User: The target is a YopX protein domain-containing protein from Eubacteriales.

Target sequence: MSVSGNIPSRKGFYVGDICYVLGDELYHNVWGKWYGYKDGIFKDPKTHLHFAVAGTAYGDGCYLGNDGSEFPVDAGVIGLVPLELVGKYDGLEYGKVVEVPGIAYFKSEGGKFEVELPNGEDLLIDTEG

Starting binder sequence: GLSKKDIKLLEILLKKSLEENIGYFKKEKYTADEAVLKVQAEAQQNFSKITGNYDNAKEVYRFLKENYGKELKKIIEELLQ

Modelled complex:
Amino acid sequence: MSVSGNIPSRKGFYVGDICYVLGDELYHNVWGKWYGYKDGIFKDPKTHLHFAVAGTAYGDGCYLGNDGSEFPVDAGVIGLVPLELVGKYDGLEYGKVVEVPGIAYFKSEGGKFEVELPNGEDLLIDTEG
Amino acid sequence: GLSKKDIKLLEILLKKSLEENIGYFKKEKYTADEAVLKVQAEAQQNFSKITGNYDNAKEVYRFLKENYGKELKKIIEELLQ
């Protein structure tokens, strides 16, 4: 099954492993306890904002985007996180950040990630390599 | 293409998303434009979950923007007053 959907933000987006940027409550209690660490698009009950997350084809590693960006992965996932949901700001350096409000589109299927960002960039990360 | 049944479901999901979020939009001082984006995105996400179809998510979102953006914005502007 693929993960696919449109996600709004009033501040912008981070693309990368969500373990680097989600604070403990959102990571362990919302994504973990309530959603079972599953692939999907999930709502934070405190902010009503959504984030997306899906597993890479081979778990942990360092994957390359079509723009030359590198995506280290330590929890076996890549996601799309509205900047409002970032709880660990030092982790932003491990992914791609676009400080443009609007809508992003996230799709993951078979470890291939497609992200359309509100600045007009289309990011492709093929973790099947 | 979206069927008449799909369009009816999307209208229901837009209404439900607006009702669920309007208090939050007021609390966080969303503009009407920001709220429209959120309601449309959430309706698309919920449509995909209910129908089991994630392949048309972009086309569904585009449909919502093209057909319900202006009316939804007017409704939200009135609610945020």

Reply: The structures here are computed rather than measured, so every effect on binding is a prediction.

User: In the binder's first helix, Y24 packs against the target's T47 and H48 and hydrogen-bonds to the T47 backbone. In the second, E42 forms a salt bridge with the target's K43 and rests on H50. Is complex formation favoured or disfavoured by Y24I/E42D?

Reply: Favoured, in the prediction, and this variant becomes the incumbent. I24 keeps only the packing on H48, while the shorter D42 loses the salt bridge and just grazes H50. The binder's K38 also no longer sits near the target's K43, which may ease repulsion between them, but neither change can be credited alone.

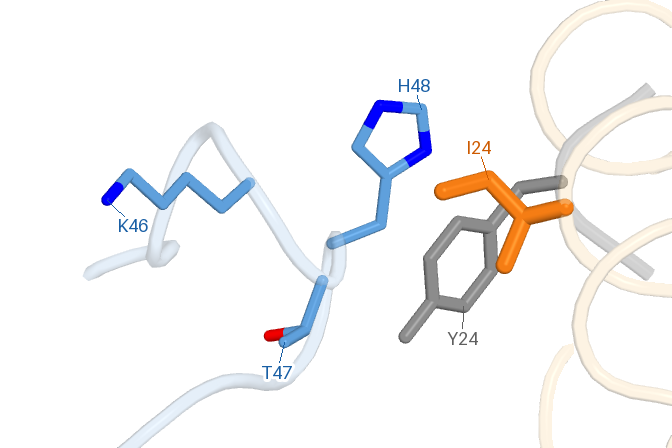
Y24I beside the target's K46, T47 and H48, with the old side chain gray, the new one orange and target residues blue. The close-ups each come from a single predicted structure, whose polar contacts are dashed; a bond that most other predictions lack is treated as absent in the text.

User: The binder's E34, in helix 2, packs and forms a salt bridge with the target's R10. Its Y61, in helix 3, lies on the target's N6 and I103. In which direction does E34L/Y61E push binding?

Reply: Sharply downward, as modelled. No reliable bound arrangement emerges, so there are no new contacts to read. Losing a charge pair and placing a carboxylate beside hydrophobic I103 could both contribute.

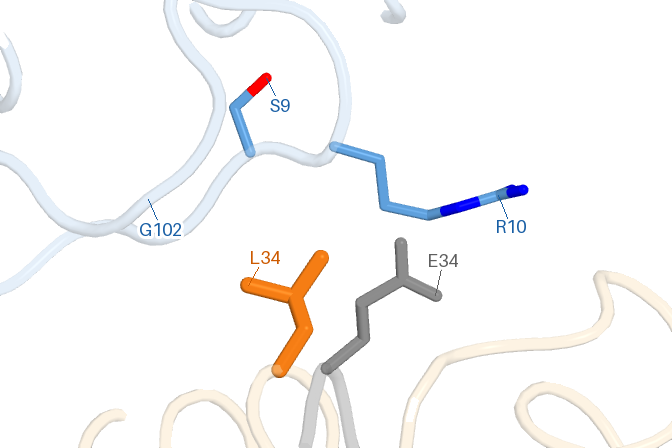
E34L with the target's S9, R10 and G102.

User: How would binding shift if the binder took on E34L alone, replacing that partner of R10?

Reply: It would likely weaken greatly. Leucine still packs on the target's R10 but cannot pair with its charge. The binder's E28 picks up a salt bridge to R10, yet hydrogen bonds to the target's H48 and N6 disappear elsewhere. The acid at 34 seems to help seat the whole binder.

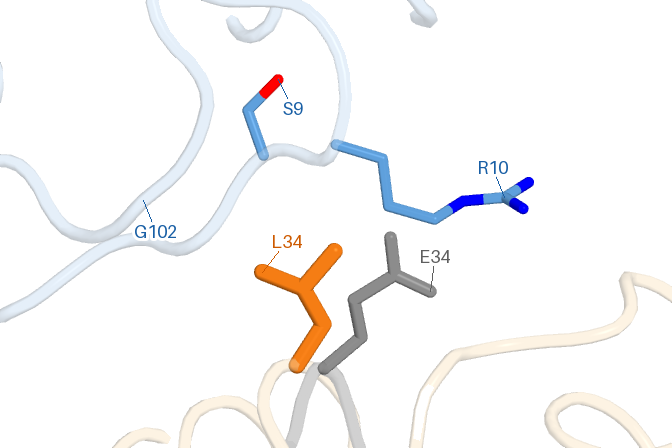
E34L near the target's S9, R10 and G102.

User: Is complex formation favoured or disfavoured by E34Q/Y61N, which puts amides at the same contacts with the target's R10, N6 and I103?

Reply: Disfavoured, the prediction says. Q34 packs on R10 without a salt bridge, and N61 reaches N6 but not I103. The missing charge, the missing ring or both may be responsible.

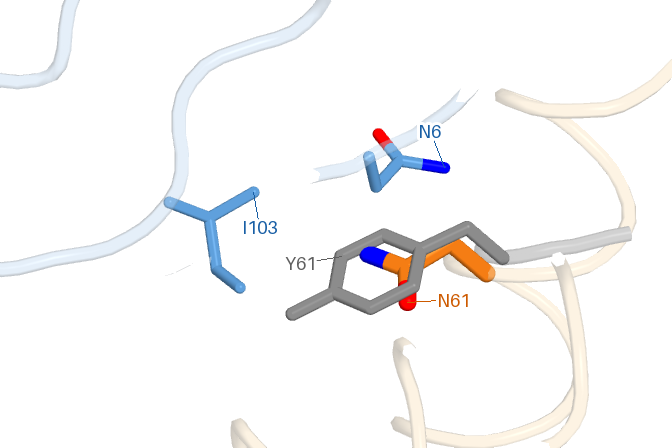
Y61N with the target's N6 and I103.

User: The binder's E28, in helix 1, hydrogen-bonds through its backbone to the target's R10, and A41, in helix 2, sits against the target's P8. In which direction does E28Y/A41L push binding?

Reply: Steeply downward in the model, which finds no convincing way to place the binder. Leucine may crowd the spot that alanine fills, though this pair cannot separate that from an effect of the tyrosine.

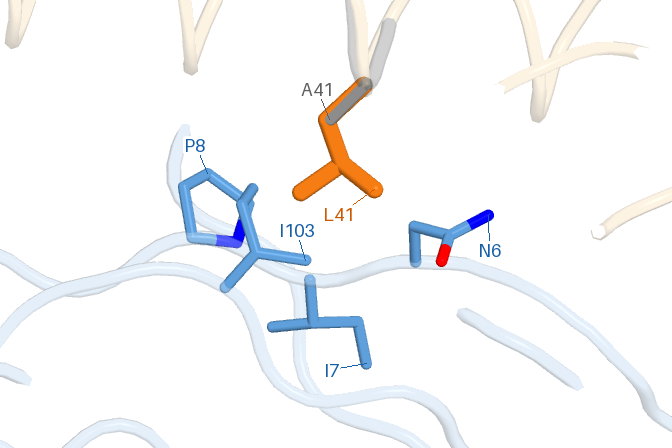
A41L, with the variant laid onto the earlier design's pose, among the target's N6, I7, P8 and I103.

User: How would binding shift with E34W/A41L, at the binder's salt bridge to R10 and its contact with P8?

Reply: It would likely weaken a great deal, and the bound position is again uncertain. Tryptophan cannot supply the negative charge, and leucine adds bulk close to the target, so either could be the cause.

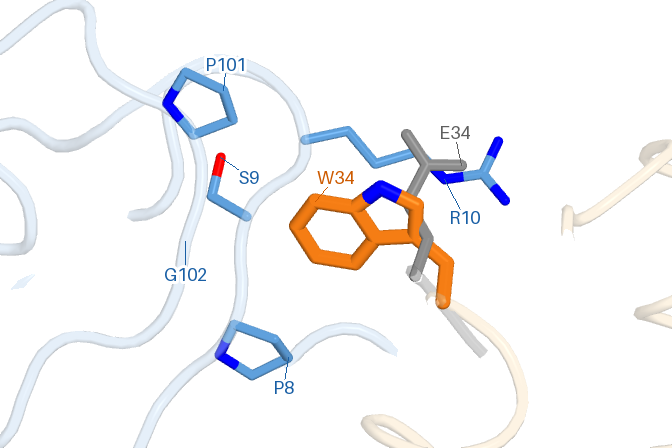
E34W with the target's P8, S9, R10, P101 and G102.

User: The binder's Q40, in helix 2, has no consistent contact with the target. Is complex formation favoured or disfavoured by Q40M?

Reply: It is predicted to be favoured, and the incumbent now carries Y24I/Q40M/E42D. Methionine makes no lasting contact either, so the interface does not explain the gain. It might stabilize the binder's own helices.

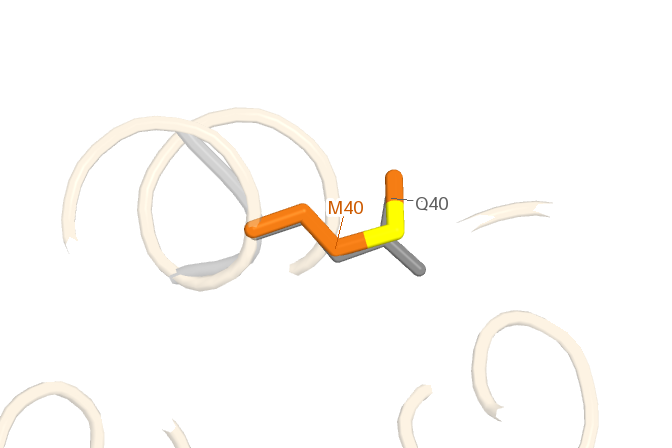
Q40M, with no target residue close enough to draw.

User: The binder's E20, in helix 1, only brushes the target's K43 and H48. In which direction does E20D push binding?

Reply: Nowhere much; predicted binding stays put, and so does the incumbent. D20 just skims H48. An acid this peripheral probably has little to lose by being shortened.

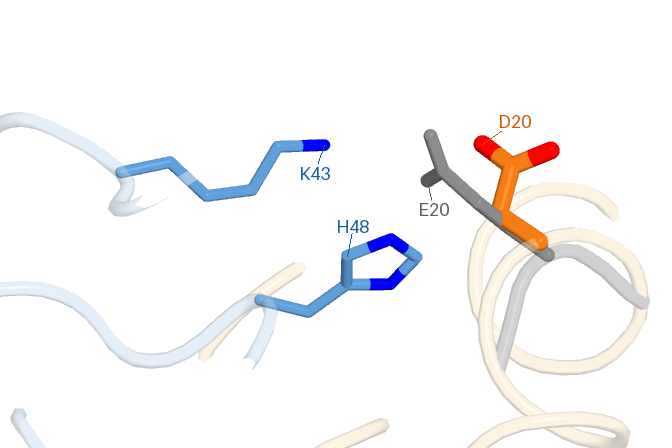
E20D with the target's K43 and H48.

User: The binder's E28 and its loop residue Y54 use their backbones to hydrogen-bond to the target's R10 and S4, respectively. How would binding shift with E28S/Y54K?

Reply: It would probably not shift, and the incumbent stands. Both backbone bonds survive, which may explain the tolerance. K54 adds a bond to the backbone of the target's S2, while the binder's A57 stops packing on S4.

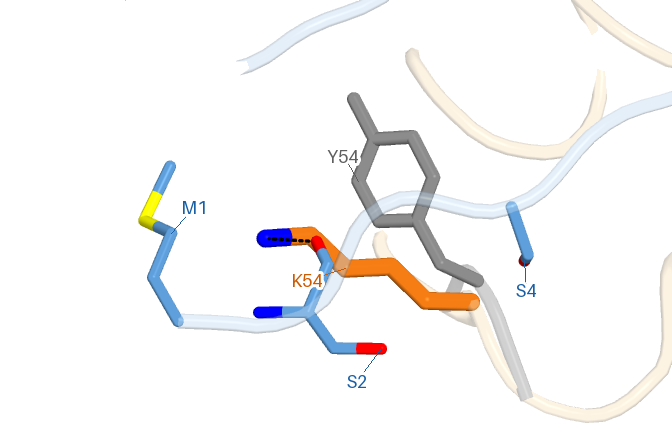
Y54K with the target's M1, S2 and S4.

User: In helix 2, the binder's K38 lies along the target's P8, H48 and L49 and hydrogen-bonds to the H48 backbone. Is complex formation favoured or disfavoured by K38Y?

Reply: Favoured, by prediction, so K38Y joins the incumbent. Tyrosine keeps those contacts and extends the packing to the target's H50. The binder's D42 now forms a salt bridge with K43 and a hydrogen bond with H50, and its A41 packs on N6. The ring probably fills this patch better, while its hydroxyl can still donate a hydrogen bond.

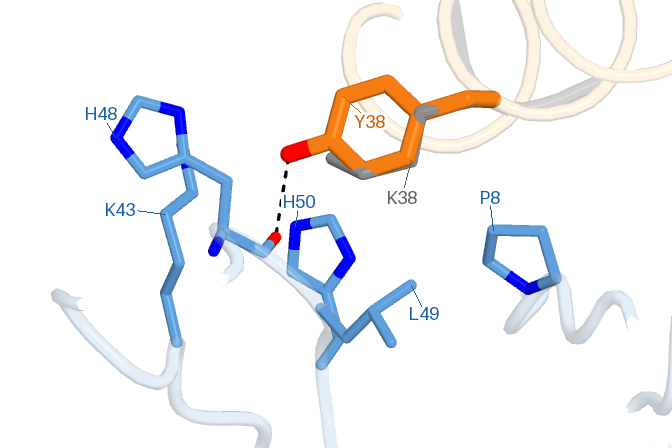
K38Y among the target's P8, K43, H48, L49 and H50.

User: The binder's A57, in helix 3, makes a backbone hydrogen bond to the target's N6. In which direction does A57G push binding?

Reply: The computed binding holds about level, and the incumbent keeps alanine. Glycine makes the same bond, so the methyl group seems to add little.

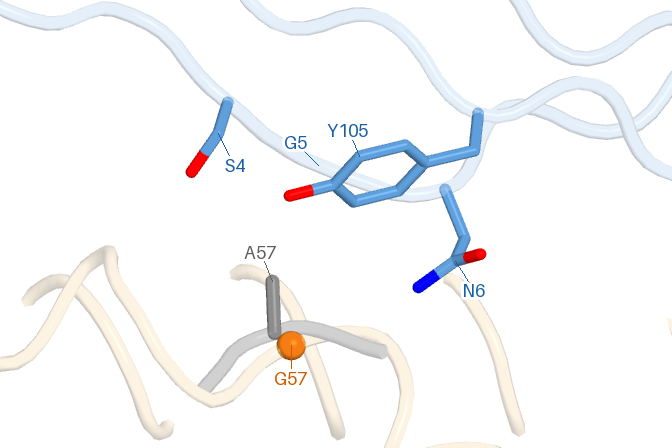
A57G with the target's S4, G5, N6 and Y105.

User: The binder's D42 pairs with the target's K43 and both packs and hydrogen-bonds with H50. How would binding shift if D42E restored the original residue?

Reply: It would probably stay much the same, so D42 remains. Glutamate makes the same contacts. Elsewhere, hydrogen bonds appear to the target's K43 and I41, while packing on its G102 and L49 is lost. With Y38 present, either acid appears to serve.

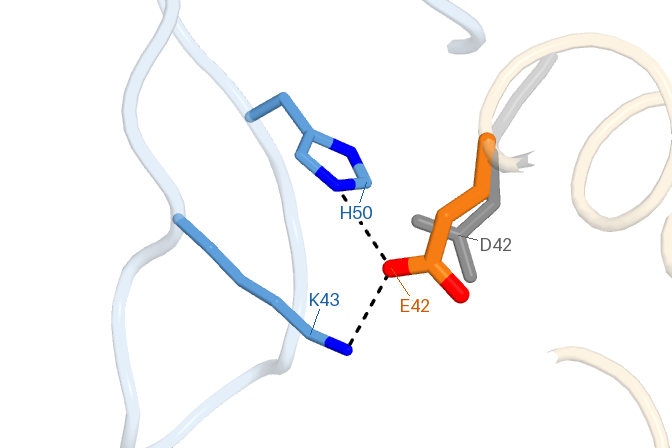
D42E with the target's K43 and H50.

User: The binder's I24 rests on the target's H48. Its K58, in helix 3, packs on the target's Y105 and E116 and forms a salt bridge with the latter. Is complex formation favoured or disfavoured by I24G/K58L?

Reply: Disfavoured, as computed. G24 has no stable contact, and L58 keeps only Y105. The binder's N21 also loses its bond to H48, and D42 lets go of H50. Looser packing around the histidines and the lost charge pair are both plausible causes.

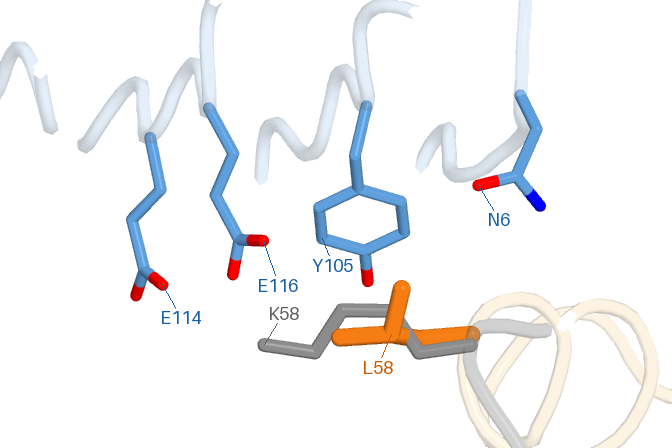
K58L with the target's N6, Y105, E114 and E116.

User: In which direction does A57F/K58R push binding, given A57's backbone bond to the target's N6 and K58's contacts with Y105 and E116?

Reply: Downward, in the model. F57 spreads over the target's S4, G5, N6 and Y105 but loses the backbone bond. R58 retains the salt bridge and the Y105 contact, though not the packing on E116. The ring may hold the backbone away from N6, but arginine could share the blame.

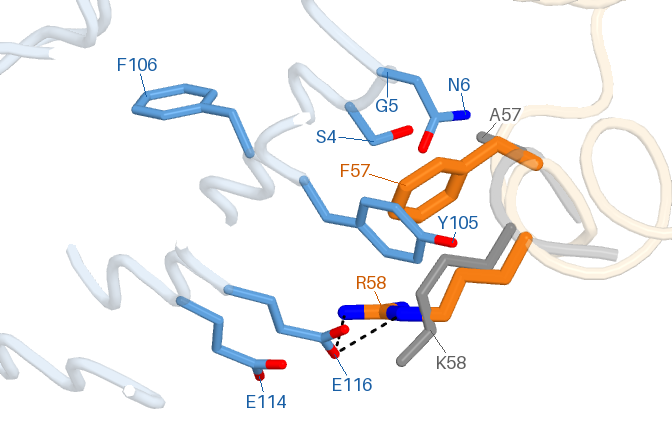
A57F/K58R with the target's S4, G5, N6, Y105, F106, E114 and E116.

User: In helix 2, the binder's L37 packs on the target's G102 and I103, while Y38 covers P8, H48, L49 and H50 and bonds to the H48 backbone. How would binding shift with L37F/Y38L?

Reply: It would likely weaken. F37 touches the same residues as before, but L38 keeps only P8. The binder's D42 loses its hydrogen bond to H50, and its Q45 the one to the N6 backbone. This points toward the missing tyrosine, although F37 is not tested separately.

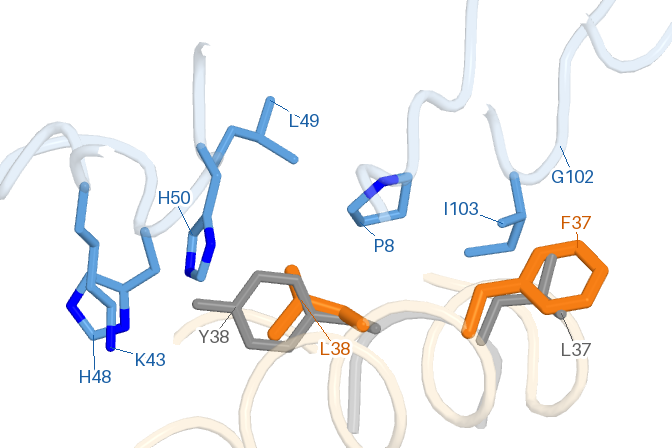
L37F/Y38L with the target's P8, K43, H48, L49, H50, G102 and I103.

User: Is complex formation favoured or disfavoured by L37V/Y38W, at those same two packing sites?

Reply: Strongly disfavoured, in the prediction. V37 holds the target's I103 but not G102. W38 covers P8, H48 and H50, yet loses L49 and the bond to the H48 backbone. Tryptophan may have the wrong shape to make that bond, and valine may be too short; their shares are unresolved.

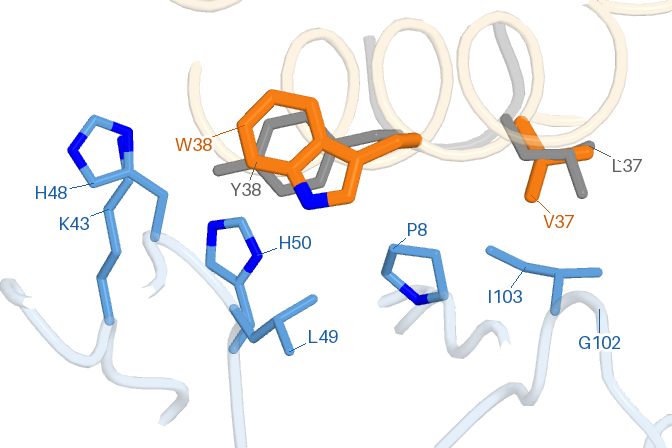
L37V/Y38W with the target's P8, K43, H48, L49, H50, G102 and I103.

User: The binder's A41 now nestles against the target's N6 and P8. In which direction does A41L alone push binding?

Reply: Far downward, by prediction. Leucine touches both and adds I103, but its neighbours suffer: L37 leaves the target's G102, Y38 leaves P8, and Q44 loses its bond to the N6 backbone. It probably wedges the helix away from the target, which also fits both earlier variants containing it.

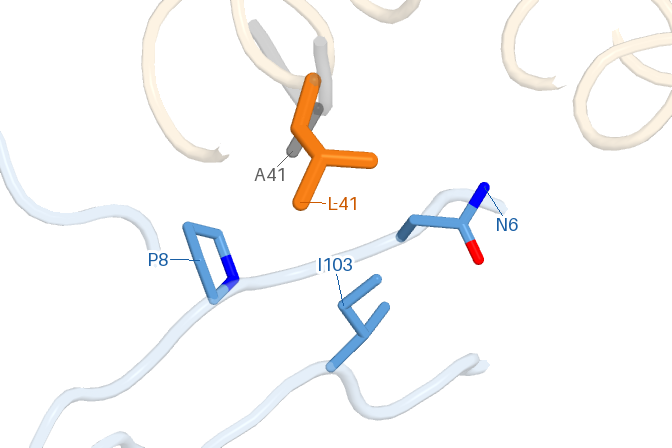
A41L with the target's N6, P8 and I103.

User: Which design comes out best overall?

Reply: The incumbent, with Y24I/K38Y/Q40M/E42D. It is predicted to bind far better than the starting design, and its interface is modelled with confidence.

Final sequence: GLSKKDIKLLEILLKKSLEENIGIFKKEKYTADEAVLYVMADAQQNFSKITGNYDNAKEVYRFLKENYGKELKKIIEELLQ

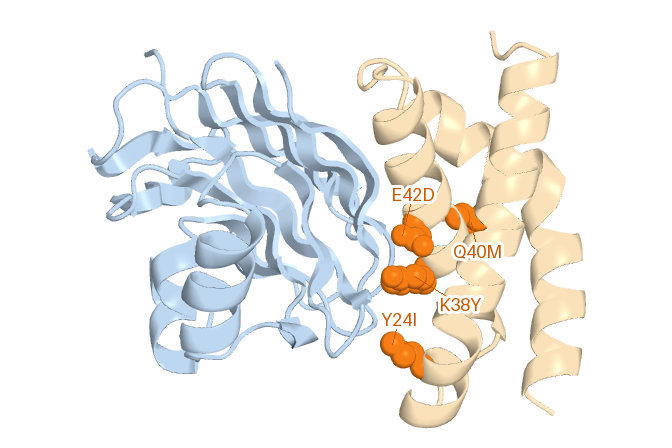
The whole final complex, with the target pale blue, the binder pale orange and side chains that differ from the start as orange spheres.

User: What does this target want from a binder?

Reply: The predictions favour an interface built around the binder's helix 2: an acid at 34 for the target's R10, tyrosine at 38 across P8 and H48 to H50, a small residue at 41 against N6 and P8, and either acid at 42 for K43 and H50. Q44 and Q45 supply hydrogen bonds to N6, though neither is varied. Methionine is preferred to glutamine at 40, without an evident contact.

On weaker evidence from paired changes, they favour keeping the binder's I24 against the target's H48, L37 and Y61 against I103, and K58 opposite E116. Position 57 accepts alanine or glycine, and 20, 28 and 54 tolerate some substitution.

The predictions argue most clearly against removing the charge at 34 or putting a bulky residue like leucine at 41. They also caution against leucine or tryptophan at 38 and a ring at 57. Extra packing seems to help only when the surrounding hydrogen bonds survive.